# Shaping an antibody Fv against a cupin domain

The target was a cupin type-2 domain-containing protein from Chloroflexota.

Target sequence: MKVFHLPESVKFDQHRPHAEPLHVDKMGRVLLFGLRPGQTVAEHSAPSSPVYIVVLSGKGIFTGGDGIEHVLGPGAMLVINPDESHAIRALEDALTFVAILHGSPWS

Starting Fv: VH: EVQLVESGAEVKKPGASVKVSCKASGYTFTSHGITWVRQAPGQGLEWMGWITAQYSITNYAQRLQGRVTMTTDTSTSTAYMELRSLRSDDTAVYYCARIVPDPRDPSNSWFDPWGQGTLVTVSS VL: DIQMTQSPSSLSASVGDRVTITCRASQSISNYLNWYQQKPGKAPKLLISAASRLQSGVPSRFSGSGSGTDFTLTISSLQPDDFATYYCQQNATIRFTFGQGTKLEIK

Predicted structure:
Amino acid sequence: MKVFHLPESVKFDQHRPHAEPLHVDKMGRVLLFGLRPGQTVAEHSAPSSPVYIVVLSGKGIFTGGDGIEHVLGPGAMLVINPDESHAIRALEDALTFVAILHGSPWS
Amino acid sequence: EVQLVESGAEVKKPGASVKVSCKASGYTFTSHGITWVRQAPGQGLEWMGWITAQYSITNYAQRLQGRVTMTTDTSTSTAYMELRSLRSDDTAVYYCARIVPDPRDPSNSWFDPWGQGTLVTVSS
Amino acid sequence: DIQMTQSPSSLSASVGDRVTITCRASQSISNYLNWYQQKPGKAPKLLISAASRLQSGVPSRFSGSGSGTDFTLTISSLQPDDFATYYCQQNATIRFTFGQGTKLEIK
């Protein structure tokens, strides 16, 4: 059993979003994202897995496959479908969220 | 055609660092992981670690934990491996390879293609 | 981490011989085993994945078998091009390991 006390585990990079791997194996990935204000996770998809996201702090713009922008803050949860294109941008404050995916890191 | 082309041979002194590059072409760089494998002269293959190109998630061999850093630059489709505090027993050919998930069983994987290898010689 | 032990470490054989190389895992790895061939001065080349699946372009004289902890690579009729070093590699975990290698030399 692994226990994490969020947000104490969150890390940031000066130039790009930081994805901290809290847990990684062949069955799944639990990633803790830290974005400085204005940083973006560019549009991409996870072809073999849904992405479960829980927002922990700050506000960000989350955009799914329909192109509709959602401004989300702490306590928001979203599910991104397998192969659904999505993008994320931090607003005025640092944005932190947990992302959970199924399968191997290269799947 | 999928290719991985590594940087040229290096000669280093003990205590220095080396950074080997691996430029990928012929596929979508962010769709696969890159692994690094080294081979000392006359010895077998030793897995060093891997990095995912999309989020730069890493996993390192226990013997190298603390001395190795793997990074990617998606704008140039290039993976990097940096080994610090070099010792003479770090003399080896350093290979990068693409991690390929099996389309029939995504839990399965292999390394294909491999880079041509980069000789790093550590001598005083 | 999972240890992979190959046997023998080296062997000498003649063209036309049947050659068998074994690989033992320290714990069950199901069929998550690959075989690579390496010639001097060259990068390794994938021969067999999933214990028994021949890769495209690999001659049919190569075969692999096994599941769990014990695996074999067989060359039914050795050719001059087959003199090389052979490695097994487990991918049952995301922390990959290789066997120590088996050098196959001309007698």

The site combined strand residues, including target Pro21, Val24, Leu31 and Phe33, with loops carrying Lys26, His44, Pro105 and Trp106. All structures and binding outcomes here came from computational prediction, and none was measured experimentally.

Antibody residues are marked heavy or light and numbered sequentially along each chain. Each round made replacements in the template, the best design up to that point.

## Round 1

Heavy Y55V, light Y32F and light N91S were predicted to leave binding about the same, so the template stayed. Heavy Tyr55 had packed against target Leu31, Phe33 and His44 and hydrogen-bonded to His44, whereas the smaller valine reached only Phe33. Light position 91 lost its backbone hydrogen bond to target Lys26. New packing, of light Phe32 against Lys26 and heavy Ser109 against target Trp106, may have compensated.

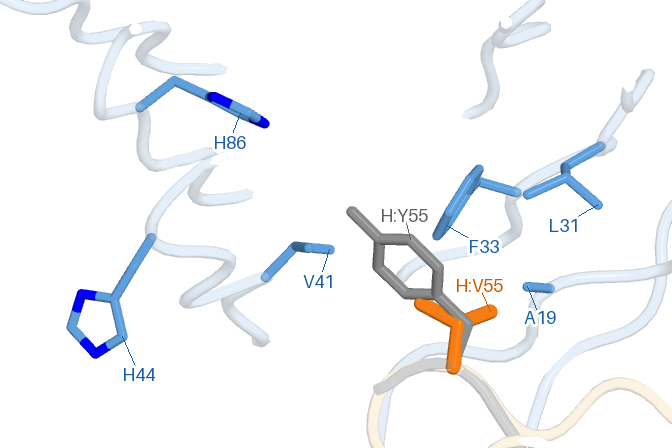
Heavy Y55V near target Leu31, Phe33 and His44, with the old side chain gray, the new one orange and target residues blue. These views use one predicted model apiece and draw its polar contacts as dashes; the discussion ignores those that don't recur across predictions.

## Round 2

Heavy I57V, P106L and S107T were predicted to weaken binding greatly and were discarded. Heavy Ile57 had rested on target Pro21 and Leu31, and heavy Ser107 had made a backbone hydrogen bond to target Lys26. A shorter valine may have underfilled the nonpolar patch, but the variant could not be placed reliably on the target.

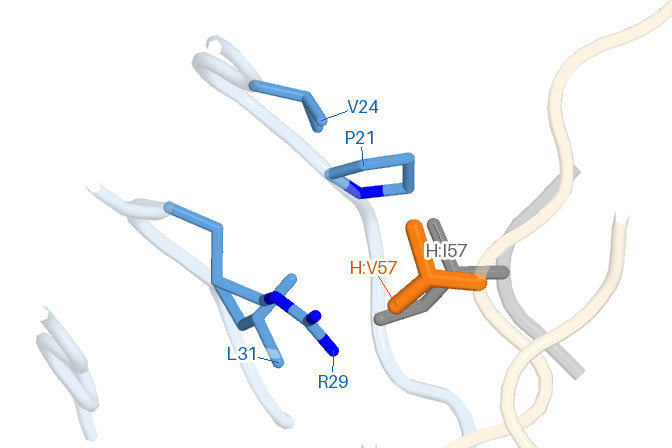
Heavy I57V beside target Pro21, Val24 and Leu31.

## Round 3

Heavy Q54L, P106L and S107W with light I94K were expected to reduce affinity sharply, leaving the template unchanged. No dependable complex emerged. Light Ile94 had packed against target Val24, Asp25, Lys26 and Trp106, so lysine there would bring positive charge near both nonpolar surface and another lysine. That was one possible cause among the replacements.

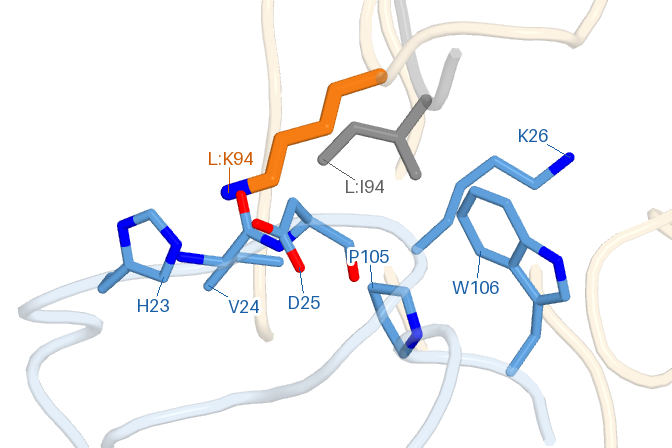
Light I94K, overlaid on the template's pose, near target Val24, Lys26 and Trp106.

## Round 4

Heavy S31R and light Y32H were predicted to strengthen binding, and this variant became the template. Light Tyr32 had only grazed target Lys26, while histidine, whose ring nitrogen can accept a hydrogen bond, formed one with it. Heavy Arg31 brushed target Ser45 and Pro47 as well as Trp106, which serine had already skimmed. The new bond seemed the likelier benefit, though neither replacement was tested alone.

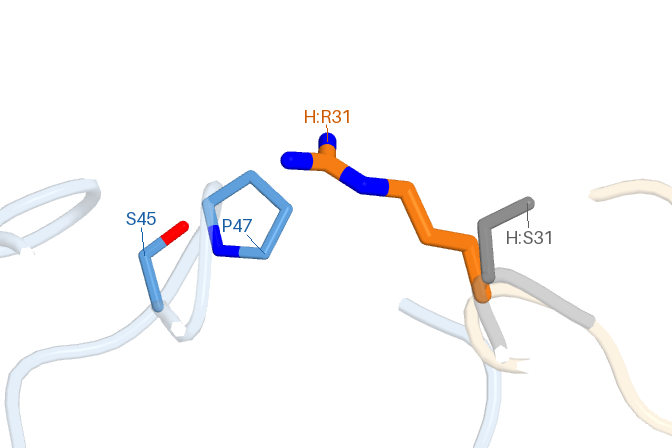
Heavy S31R beside target Ser45 and Pro47.

## Round 5

With heavy P101G and light I94E, binding was predicted to weaken severely, and neither was kept. Heavy Pro101 and light Ile94 had both leaned on target Trp106. Glycine removes a packing surface and loosens a loop, while glutamate would put negative charge near target Asp25. Either could have mattered, but the binding geometry was uncertain.

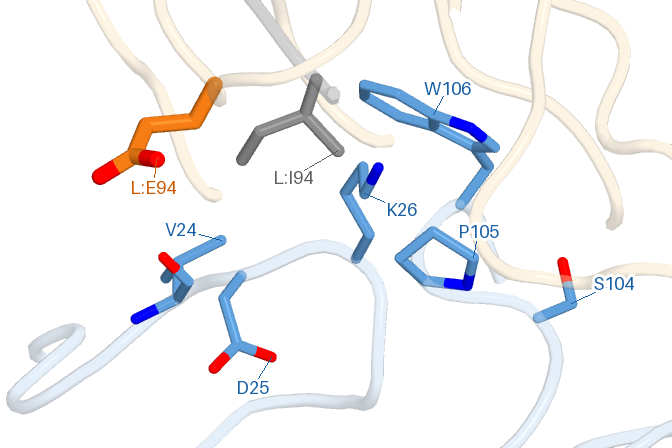
Light I94E near target Val24, Asp25 and Trp106.

## Round 6

Heavy R31L and W50M with light T93S were expected to reduce affinity greatly, so the template stood. Heavy Arg31 and light Thr93 had made only glancing contacts, whereas heavy Trp50 had packed against target Pro105 and Trp106. Losing its broad ring was the most plausible explanation, although there was no trustworthy structure to check.

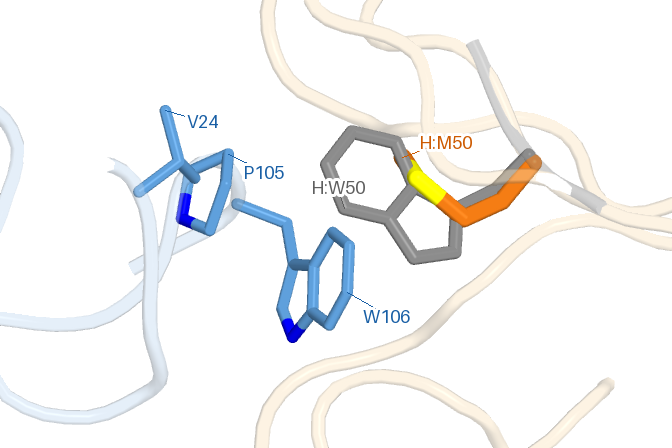
Heavy W50M, overlaid on the template's pose, near target Pro105 and Trp106.

## Round 7

Heavy Y55I with light N91S and F96I was predicted to weaken binding drastically, gave no reliable pose and was dropped. Heavy Tyr55 had engaged target Phe33 and His44, light Asn91 target Lys26, and light Phe96 target Trp106. Round 1 had tolerated light Ser91 and a branched residue at heavy 55, so suspicion fell on removing the light Phe96 ring.

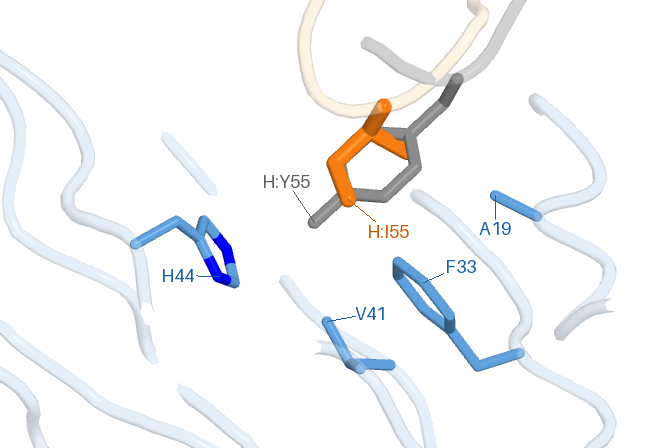
Heavy Y55I beside target Phe33 and His44.

## Round 8

Heavy Y55F, S56N, P101V and S107E were expected to enhance affinity, and all entered the template. Heavy Phe55 gave up tyrosine's hydrogen bond but packed against target Ala19, Val41 and His44 in addition to Phe33, suggesting that a plain ring suited this largely nonpolar pocket. Heavy Val101 retained contact with target Trp106 and also reached target Ser107. Heavy Glu107 preserved the backbone bond to target Lys26, and heavy position 56 still made no lasting contact. The gain belonged to the set as a whole.

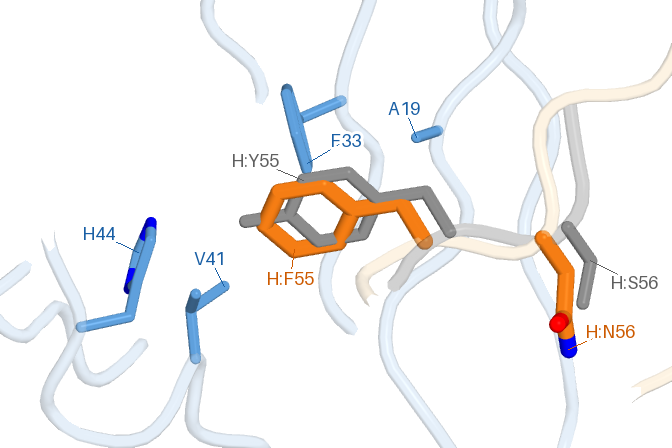
Heavy Y55F and S56N near target Ala19, Phe33, Val41 and His44.

## Round 9

Affinity was expected to fall steeply with heavy G33M, I57T, V101A and E107Q, and the template was retained. No convincing arrangement was found. Threonine would bring a hydroxyl to where heavy Ile57 had covered target Ala19, Pro21 and Leu31. Near target Trp106, alanine would offer less surface than heavy Val101, and methionine might crowd the space beside heavy Gly33.

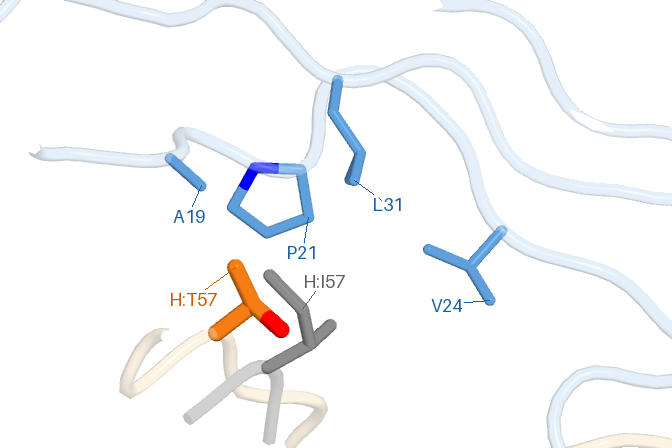
Heavy I57T beside target Ala19, Pro21 and Leu31.

## Round 10

Heavy R31N, I57M and I99Y with light I94P were predicted to weaken binding greatly and went no further. Heavy Ile57 had covered the target Pro21 patch, while heavy Ile99 and light Ile94 had flanked target Trp106. Their substitutes were still largely hydrophobic, so shape probably mattered too, though the complex was too uncertain to say where.

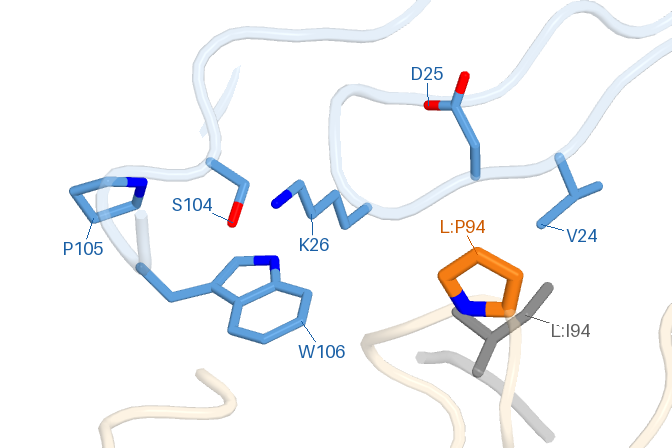
Light I94P near target Val24, Pro105 and Trp106.

## Round 11

Heavy F55L and I99V with light N91V and F96V were expected to reduce affinity sharply and were set aside. Heavy Phe55 had filled the target Phe33 pocket, heavy Ile99 and light Phe96 had met target Trp106, and light Asn91 had bonded to target Lys26. Trimming several nonpolar side chains together may have left gaps, but no credible pose was available to show them.

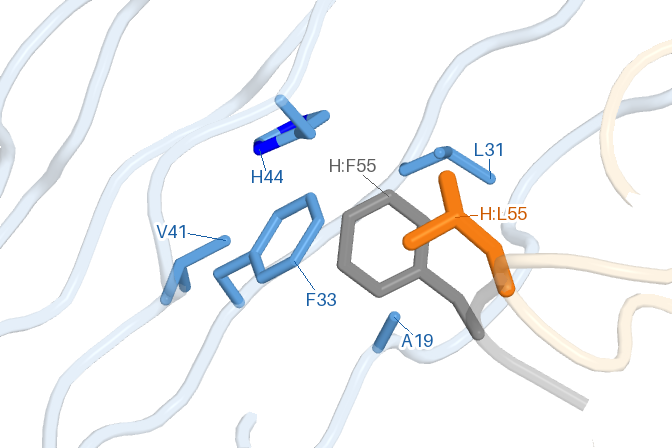
Heavy F55L among target Ala19, Phe33, Val41 and His44.

## Round 12

Heavy R31S, F55Y, N56S and E107D were predicted to weaken binding, so the template held. Heavy Tyr55 regained the hydrogen bond to target His44 but lost contact with Val41. Heavy Ser31 gave up arginine's faint contacts with target Ser45, Pro47 and Asp83, while heavy Asp107 kept the backbone bond to target Lys26. The restored hydrogen bond apparently did not offset the other changes.

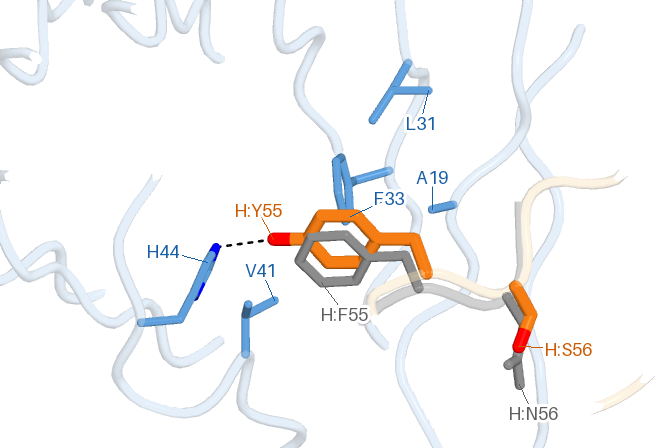
Heavy F55Y and N56S near target Phe33, Val41 and His44.

## Round 13

A large reduction in affinity was expected from heavy Q54L and F55T with light A92N and F96Y, and none was adopted. Heavy positions 54 and 55 both lost steady contact with the target, vacating the pocket by Phe33 and His44, and heavy Val101 left target Ser107. Light Tyr96 still packed against target Trp106, joined by heavy Thr52, and light Asn92 gained a backbone bond to target Lys26. These additions seemingly could not make up for the empty pocket.

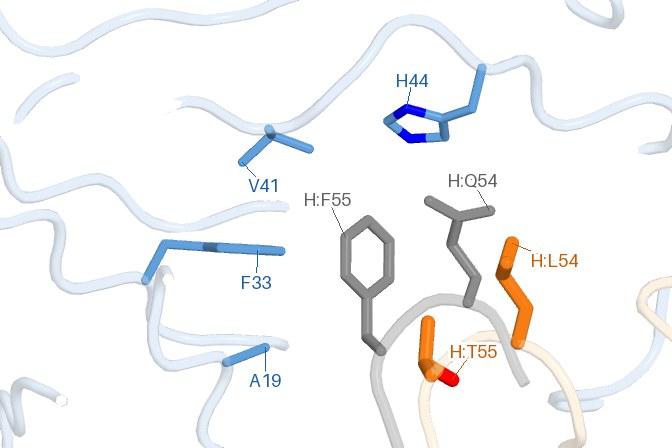
Heavy F55T and Q54L near target Phe33, Val41 and His44.

## Round 14

Heavy Q54L and P106R with light N91D were predicted to strengthen binding, giving a new template. Light Asp91 kept asparagine's backbone hydrogen bond to target Lys26 and added a salt bridge with its positive side chain. Heavy Arg106 reached target Ser48, where proline had made no steady contact. Heavy Leu54 packed against target His44 as glutamine had, so leucine itself was probably not the problem in rounds 3 and 13. The salt bridge was an attractive explanation, but it was not isolated.

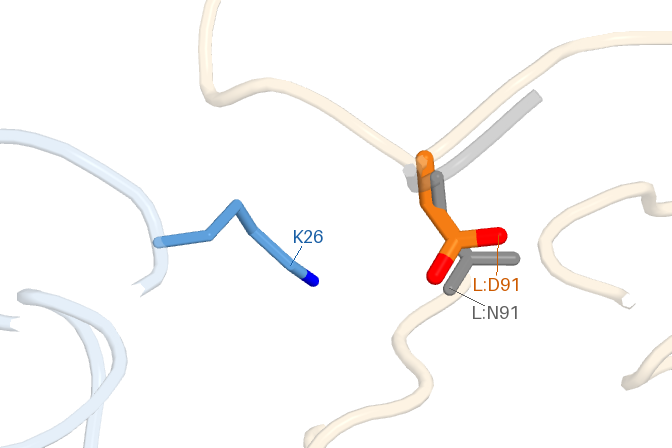
Light N91D beside target Lys26.

## Round 15

Heavy S109A and light Q55H were expected to leave affinity essentially unchanged and were not carried forward. Heavy Ala109 packed against target Trp106, whereas serine had only skimmed it and Lys26. Light position 55 had no steady target contact in either form. The extra packing evidently added little.

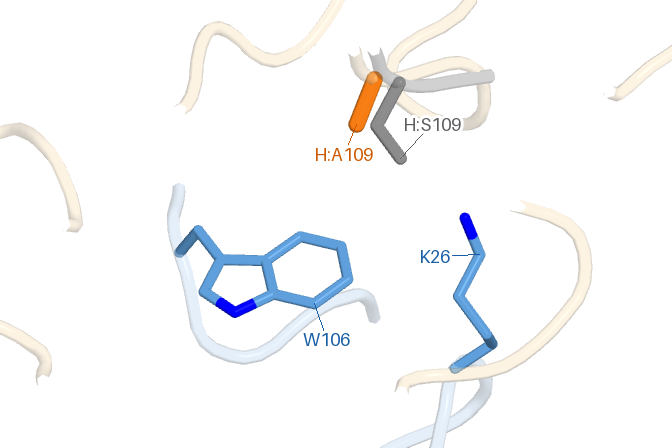
Heavy S109A near target Lys26 and Trp106.

## Round 16

Heavy G33F, F55R and I57S were predicted to weaken binding severely, and the template remained. Heavy Phe55 and Ile57 had covered the nonpolar surface formed by target Ala19, Pro21, Leu31, Phe33 and Val41, a poor match for charged arginine and small, polar serine. A ring at heavy 33 might also have crowded target Trp106. Without a reliable complex, these remained inferences.

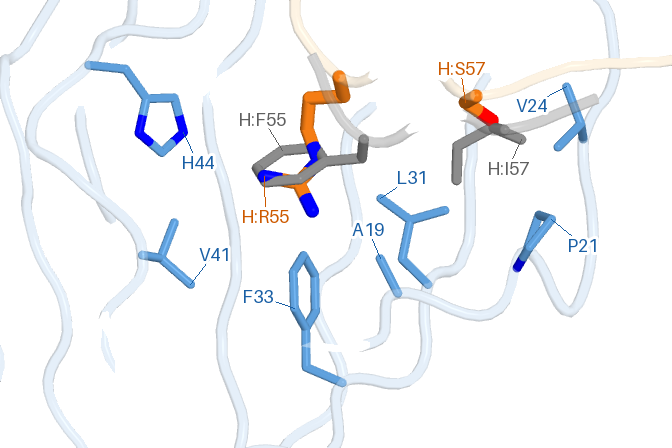
Heavy F55R and I57S near target Pro21, Leu31, Phe33 and Val41.

## The resulting design

The round 14 variant was the best overall, with a confidently modelled interface and far stronger predicted binding than the start. It carried heavy S31R, Q54L, Y55F, S56N, P101V, P106R and S107E, with light Y32H and N91D.

Final Fv: VH: EVQLVESGAEVKKPGASVKVSCKASGYTFTRHGITWVRQAPGQGLEWMGWITALFNITNYAQRLQGRVTMTTDTSTSTAYMELRSLRSDDTAVYYCARIVVDPRDRENSWFDPWGQGTLVTVSS VL: DIQMTQSPSSLSASVGDRVTITCRASQSISNHLNWYQQKPGKAPKLLISAASRLQSGVPSRFSGSGSGTDFTLTISSLQPDDFATYYCQQDATIRFTFGQGTKLEIK

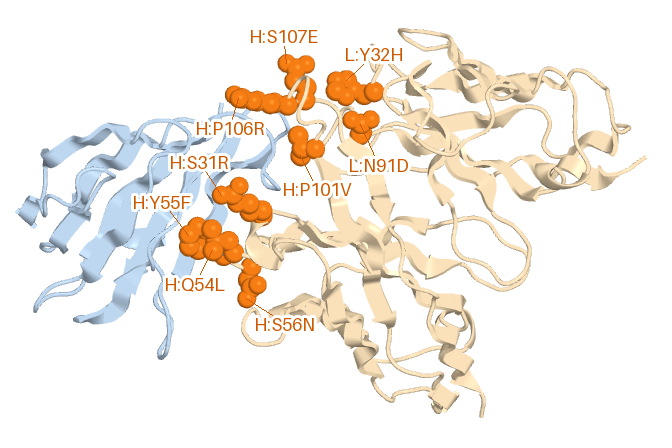
The final complex, with the target pale blue, the Fv pale orange and side chains differing from the start as orange spheres.

## What the target wants

The predictions favored closely fitted nonpolar side chains in two places. Around target Pro105 and Trp106, these were the rings of heavy Trp50 and light Phe96 and the branched heavy Ile99, heavy Val101 and light Ile94. Across the target surface from Ala19 and Pro21 to Phe33 and His44, they were heavy Phe55 and Ile57, with heavy Leu54 alongside. Target Lys26 was best served by polar partners: a salt bridge from light Asp91, backbone hydrogen bonds from that residue and heavy position 107, and possibly light His32.

The predictions disfavored variants that put charged or small polar residues at heavy 55, heavy 57 or light 94, added bulk at heavy 33, or removed the rings beside target Trp106. Because replacements always came in groups, these preferences were firmer for regions of the interface than for any single residue.